The target was a phasin protein from Rhodobacterales.

Target sequence: MAEKTDFMAQAKAQMDAWNAEMRKMQAKMMEAGAQQQEQMQKQMASLQEQRDHMQKHMEELGRANMTAVKEIQSTMQDAWTEMEKSMEAARKKFMGG

Starting nanobody, numbered sequentially along the chain: QVQLVESGGGLVQPGGSLRLSCAASGFTFSSSDMTWVRQAPGKGPEWIAVIYSDGVIYRTDSTKGRFTISRDNAKNTLYLQMTSLKPEDTALYYCAKIPGNTLIPEYRGPGTQVTVSS

Backbone model:
């Protein structure tokens, strides 16, 4: 009933927060010199790829029957853990922190 | 089907001004984030400014506030107002669409040449 809908809402909120962090990184890139811009663009491309994979999983979850839901949710939780590690590494490297 | 066509470039003297336009079609312009990028001969691309669909703007410090990005959603057009032009601003200027939910430009126009020379 609400379990898949609640998980989808939480996943969307996490993606919105991710996209906000990416926007901050883009702003920081505008202040950077050419060499750092190139490094930041490569990192942003990697983060965007991870985000795209999560978006695909969210779309698959939206179409999933009951048999597939738990496997997709488990995959999404694992991917989110790796995405959070990647974002924290990028933040430390480029945002001074 | 996404199309972006830049115009407004040309030869201009140092200190001059130009307004670049980017006509967009084939997508919902008002909900898209848009950017201007320039590329001088022998150099990599340099992001100049981004304007998000909600109107938030970021722009590079390297132009020291001389360039202003704007948009007109009713005309599906992106603008770059350039003032106090310098020879260092000589480059191919192109606009690009940033796809929804991404920060990496995927679609760009062919560009318009800006040449600043005495």
């Amino acid at each position: 009933m609400a379990e898949k809908t609640d998980f989808m809402a939480q996943a969307k909120a996490q993606m919105d927060a991710w996209n906000a962090e990416m926007r901050k990184m883009q702003a920081k890139m505008m202040e950077a010199g050419a060499q750092q811009q190139e490094q930041m663009q490569k990192q942003m491309a990697s983060l965007q790829e991870q985000r795209d994979h999560m978006q695909k999983h969210m779309e698959e979850l939206g179409r999933a029957n009951m048999t597939a839901v738990k496997e997709i949710q488990s995959t999404m939780q694992d991917a989110w853990t790796e995405m959070e590690k990647s974002m924290e590494a990028a933040r430390k490297k480029f945002m001074g922190g | 089907q996404v199309q972006l066509v830049e115009s407004g470039g040309g030869l201009v003297q140092p200190g001059g001004s130009l307004r670049l336009s980017c006509a967009a079609s084939g997508f919902t312009f008002s909900s898209s984030d848009m950017t201007w990028v320039r590329q001088a001969p022998g150099k990599g691309p340099e992001w100049i400014a981004v304007i998000y669909s909600d109107g938030v703007i970021y722009r590079t410090d390297s132009t020291k506030g001389r360039f202003t990005i704007s948009r007109d959603n009713a005309k599906n057009t992106l603008y770059l107002q350039m003032t106090s032009l310098k020879p260092e601003d000589t480059a191919l200027y192109y606009c690009a669409k940033i796809p929804g939910n991404t920060l990496i430009p995927e679609y760009r126009g062919p560009g318009t040449q800006v040449t600043v020379s005495s």

All structures and binding changes described here are computational predictions, not experimental observations.

## Mutant 1: P99Y

P99Y, in the binder's CDR3, left predicted binding about the same. The proline had no lasting contact with the target, whereas the tyrosine lay against target Q48 and D52 and hydrogen-bonded to D52. Other contacts rearranged, and binder L103 lost target M22 and M44, which may have offset the benefit. The starting design remained the running best.

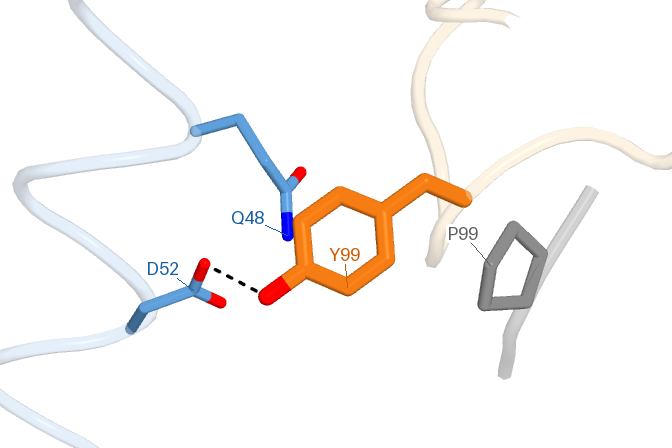
P99Y beside target Q48 and D52, with the old side chain gray, the new one orange and the target's residues blue. Here and below, any dashes link polar atoms that lie close in one sampled model; a bond that most other predictions lack is treated as absent in the text.

## Mutant 2: V50A and I104M

Combining V50A in CDR2 with I104M in CDR3 gave a predicted loss. Binder V50 had rested on target M30, and I104 on target M44 and A45. The mutant could not be placed reliably, but either change may have loosened the hydrophobic fit.

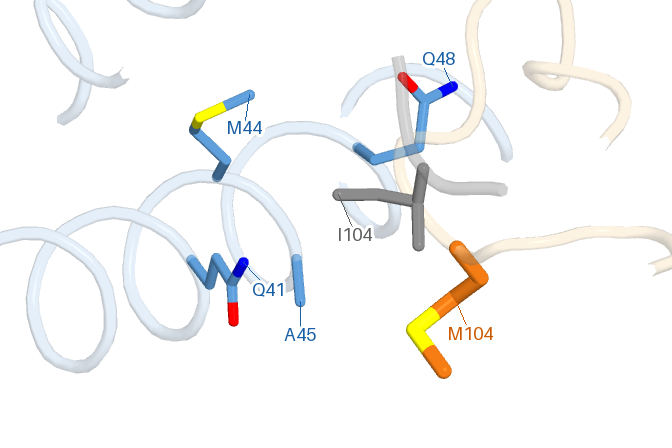
I104M laid onto the earlier pose, with target Q41, M44, A45 and Q48.

## Mutant 3: V50Y and N101S

The mutant carrying V50Y and the CDR3 change N101S underperformed in silico. Binder N101 had hydrogen-bonded to target Q48 through its backbone, which serine could also do. Crowding of target M30 by the tyrosine was therefore a plausible cause, though the new pose was uncertain and neither change was tested alone.

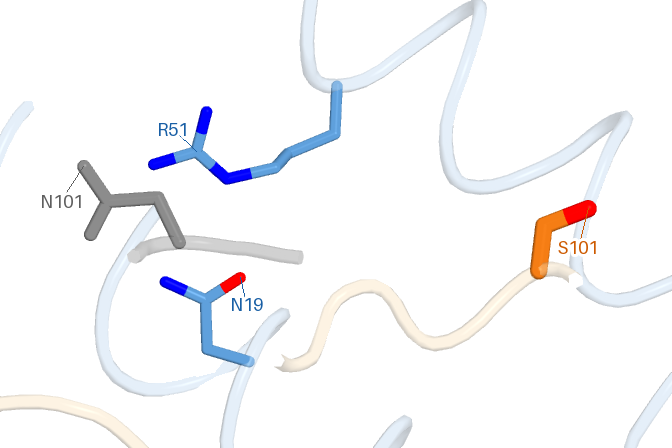
N101S laid onto the earlier pose, with target N19 and R51.

## Mutant 4: Y58N and N101D

Y58N in CDR2, together with N101D, was predicted to diminish binding. The ring of binder Y58 had covered target R23 and A27, a surface asparagine would struggle to match. Without a dependable pose, that effect could not be separated from the new charge at binder position 101.

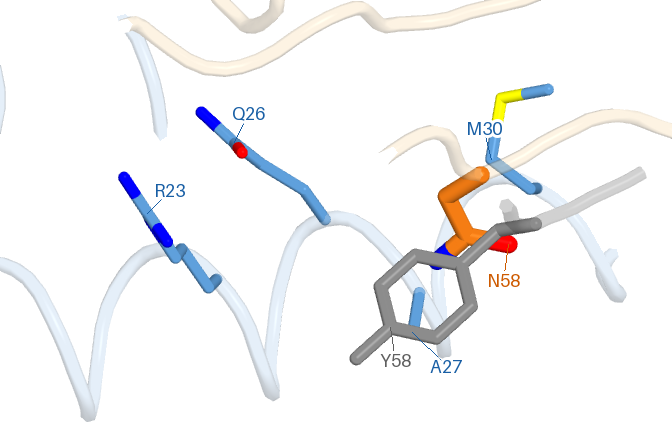
Y58N with target R23, Q26, A27 and M30.

## Mutant 5: I98V

With I98V in CDR3, the nanobody was expected to be a weaker binder. The isoleucine had only grazed target Q26, and the mutant's placement was unclear, so contacts did not explain the loss. The smaller valine may have supported the loop less well.

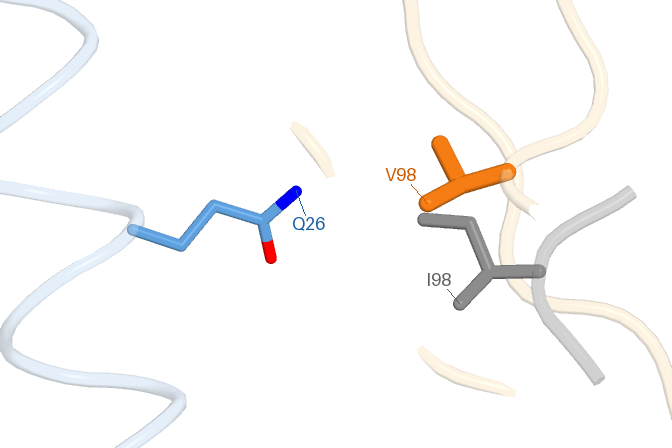
I98V with target Q26.

## Mutant 6: Y52D and N101W

The CDR2 change Y52D, paired with N101W, was predicted to be harmful. Binder Y52 had leaned on target R23 and hydrogen-bonded to Q26, and aspartate was probably too short to do both. No trustworthy pose emerged, leaving the tryptophan's role unknown.

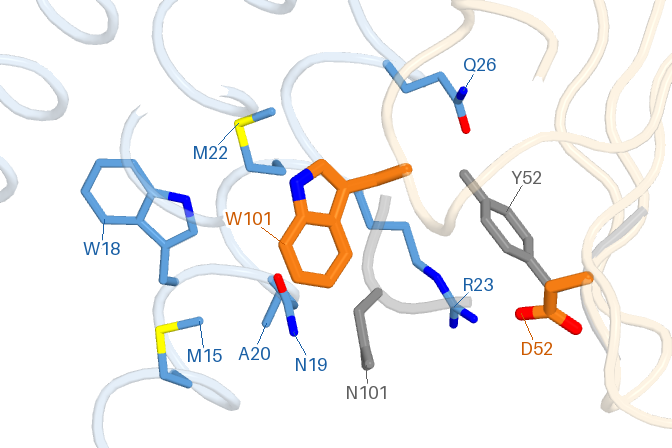
N101W and Y52D laid onto the earlier pose, with target residues including N19, M22, R23 and Q26.

## Mutant 7: S53D

S53D in CDR2 underperformed in silico. The serine had made no persistent target contact and the mutant's pose was unresolved, so the cause was unclear. Placing a second carboxylate next to binder D54 may have disturbed the loop, despite the nearby positive charge of target R23.

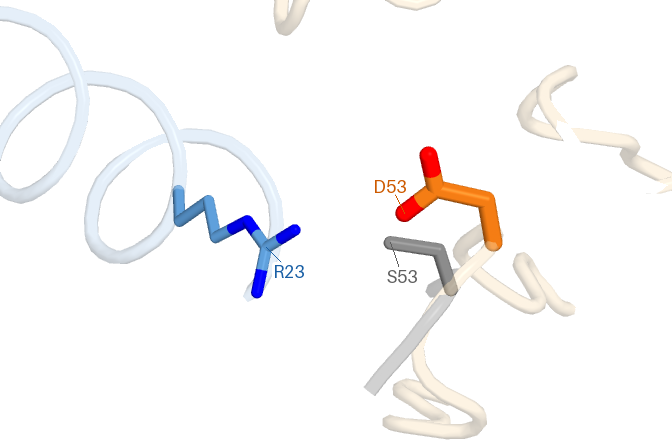
S53D with target R23.

## Mutant 8: D54W and Y58V

D54W and Y58V, both in CDR2, brought a predicted loss. They removed the aspartate that formed a salt bridge with target R23 and the ring that lay over R23 and A27. Either could have mattered, and the model found no convincing arrangement. The starting design was still the running best.

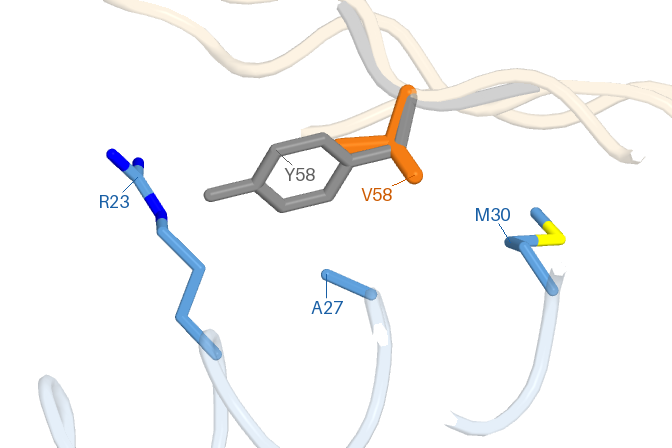
Y58V laid onto the earlier pose, with target R23, A27 and M30.

## Mutant 9: I98L and N101Y

The CDR3 pair I98L and N101Y outperformed the starting design in silico and became the running best. Binder N101 had offered only a backbone hydrogen bond to target Q48. Y101 kept it, added another to Q26, and spread across target N19, M22, R23, Q26 and M44. A broad aromatic ring suits such methionines and long polar side chains. Binder L98 still only brushed target Q26, so the tyrosine was the likelier contributor, though it was not isolated.

The pose also shifted. Binder Y58 left target R23 and hydrogen-bonded to E31, framework T60 settled against target M30 and E31, and framework W47 lost target Q26 and M29.

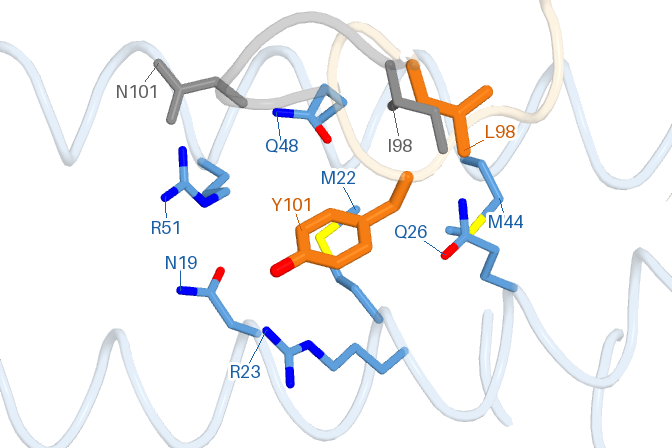
N101Y and I98L, with the old binder laid onto the new pose, beside target N19, M22, R23, Q26, M44, Q48 and R51.

## Mutant 10: V56G and Y58H

V56G and Y58H in CDR2 were predicted to be harmless, but brought no gain and were not kept. Binder position 56 skimmed target R23 with either residue. Histidine retained the tyrosine's packing against target A27 and M30 while losing E31, suggesting that a ring here mattered more than the hydrogen bond.

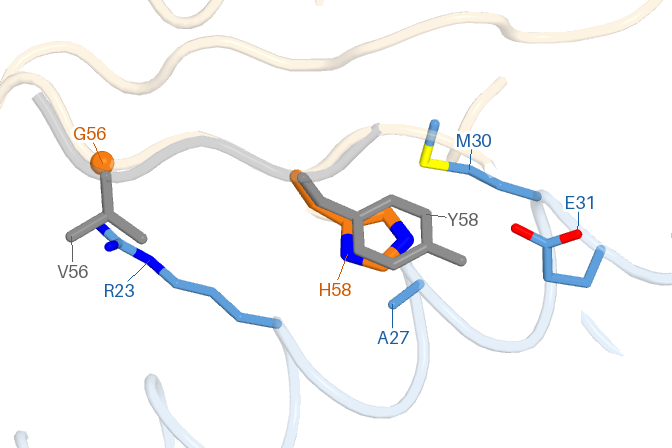
Y58H and V56G with target R23, A27, M30 and E31.

## Mutant 11: Y52N and L103F

Y52N with the CDR3 change L103F produced a large predicted loss. Binder Y52 had engaged target R23 and Q26, while L103 had nestled against target M29 and M30. Asparagine may have been too small and phenylalanine too bulky, but there was no reliable structure to tell which mattered.

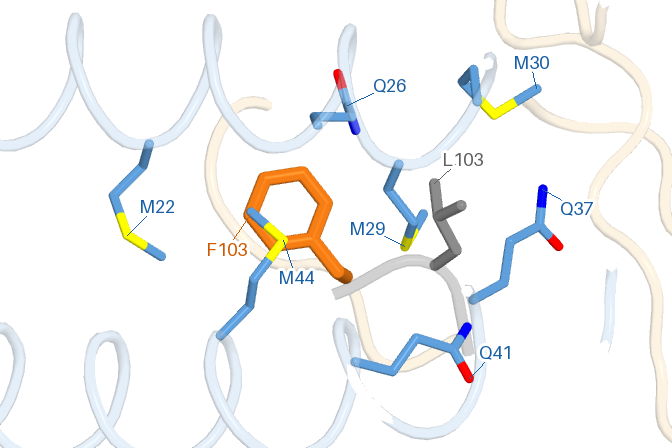
L103F with target residues including M29, M30, Q37 and Q41.

## Mutant 12: G100Y and Y101T

G100Y and Y101T in CDR3 were predicted to diminish binding sharply. Threonine probably could not replace the ring's broad coverage around target M22 and R23. Binder G100, only lightly in touch with target Q26 and Q48, may also have provided needed flexibility. The mutant's pose was uncertain.

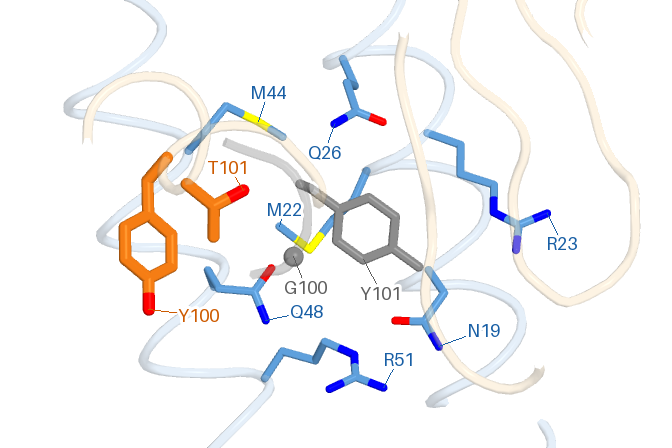
Y101T and G100Y laid onto the earlier pose, with target residues including M22, R23, Q26 and Q48.

## Mutant 13: D33I

D33I in CDR1 was predicted to boost binding and joined I98L and N101Y in the running best. Neither residue touched the target consistently, and binder Y101 even lost target M44, so contacts did not account for the gain. Replacing a charge with a hydrophobic side chain may have steadied the neighboring loops.

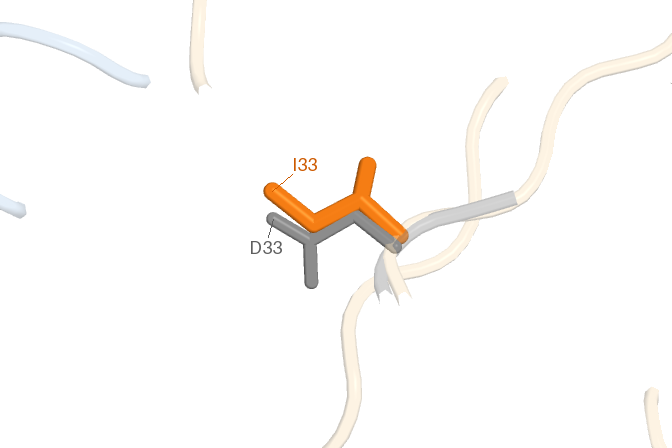
D33I, with no target residue close enough to be drawn.

## Mutant 14: Y58D and I104N

The mutant with Y58D and I104N was expected to be a far weaker binder. Binder D58 kept target A27 but lost M30 and E31, whose negative charge probably repelled it. Binder N104 traded packing against target Q41 for a hydrogen bond. Both changes gave up nonpolar surface, and either may have contributed.

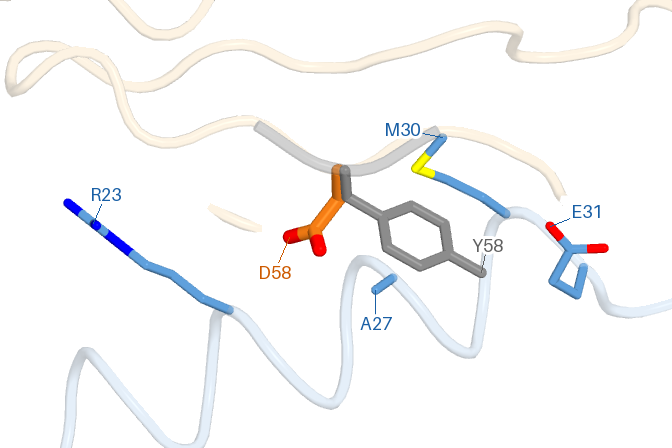
Y58D with target R23, A27, M30 and E31.

## Mutant 15: D54T and L98H

Together, D54T and L98H underperformed heavily in silico. Threonine could not preserve the salt bridge from binder D54 to target R23. Binder L98 had scarcely met target Q26, so any harm from the polar histidine may have come through loop shape. The complex could not be modelled with confidence.

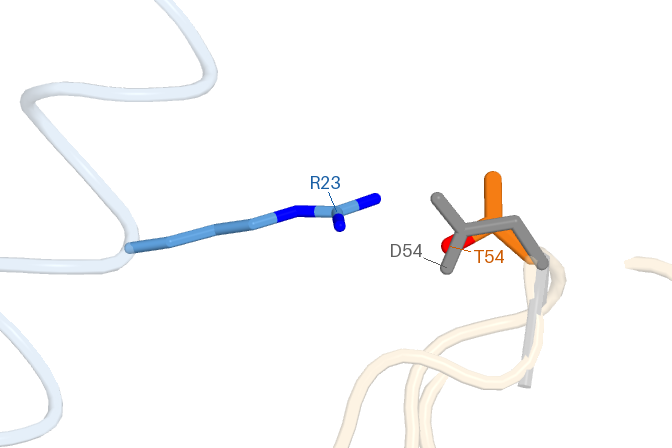
D54T laid onto the earlier pose, with target R23.

## Mutant 16: L103E

L103E alone was predicted to be very harmful. The leucine had fitted against target M29, M30 and Q37, with a backbone hydrogen bond to Q41. Glutamate made only a backbone hydrogen bond to target Q26, and binder Y58 slipped off target M30 and E31. The methionine-rich patch appeared poorly suited to a charge.

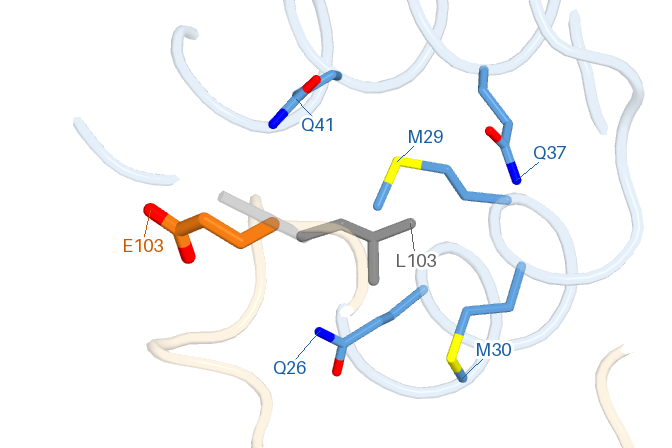
L103E with target Q26, M29, M30, Q37 and Q41.

## Mutant 17: V56G and P99Y

V56G with P99Y gave a predicted gain, and both entered the running best. Binder Y99 lay against target Q48 and hydrogen-bonded to D52, contacts the proline had lacked. Binder T102 exchanged target A45 for Q48, while G56 gave up a marginal contact with target R23. P99Y alone had been neutral in the starting design, so the gain may have depended on V56G or on the changes adopted since.

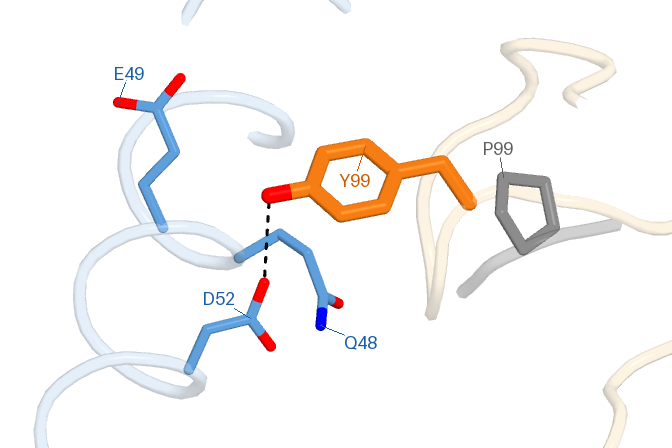
P99Y with target Q48, E49 and D52.

## Mutant 18: Y101G and T102F

Y101G and T102F in CDR3 caused a large predicted loss and were dropped. Glycine removed the ring that had covered target N19, M22, R23 and R51. Phenylalanine may have crowded target M44 and Q48, where binder T102 had sat. The pose was unresolved, and the two effects could not be separated.

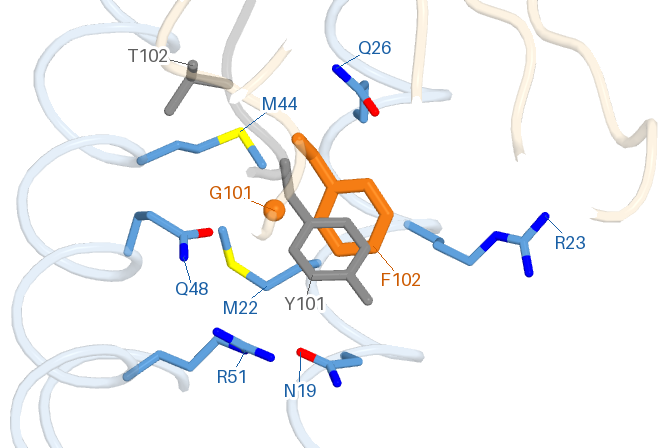
T102F and Y101G with target N19, M22, R23, Q26, M44, Q48 and R51.

## The final design

The overall best was mutant 17, carrying D33I, V56G, I98L, P99Y and N101Y. It far outperformed the starting nanobody in silico, with a confidently modelled interface.

Final sequence: QVQLVESGGGLVQPGGSLRLSCAASGFTFSSSIMTWVRQAPGKGPEWIAVIYSDGGIYRTDSTKGRFTISRDNAKNTLYLQMTSLKPEDTALYYCAKLYGYTLIPEYRGPGTQVTVSS

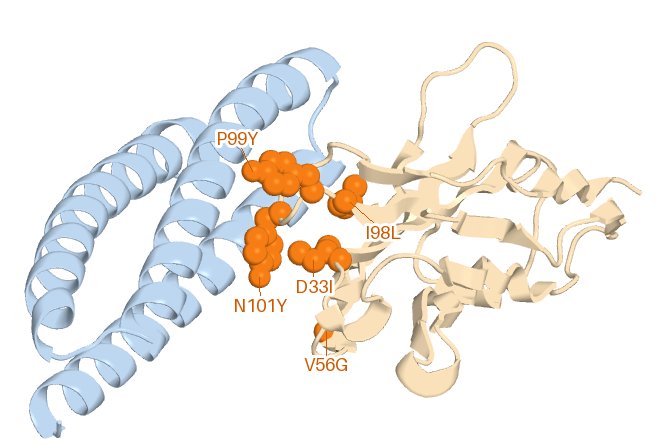
The whole final complex, with the target pale blue, the binder pale orange and side chains that differ from the start as orange spheres.

## What the predictions favored

On this helical, methionine-rich site, the predictions favored aromatic and aliphatic packing supported by hydrogen bonds. In CDR3, that meant tyrosine at 101 across target N19, M22, R23 and R51, and leucine at 103 against target M29 and M30. The backbone of binder residues 101 to 103 bonded to the target's glutamines, with T102 and I104 adding packing. Tyrosine at 99 reached target Q48 and D52, but accompanied a gain only in combination.

In CDR2, the favored residues were tyrosine at 52 and aspartate at 54 around target R23, and a ring at 58 over target A27. Binder V50 and framework W47 and T60 enclosed target M30. Away from direct contact, isoleucine was preferred to aspartate at binder position 33.

The clearest things to avoid were an acidic residue at binder position 103 or 53 and shortening position 98 to valine. Paired changes also argued, less directly, against removing the rings at 52, 58 or 101, losing the salt bridge at 54, or resizing V50.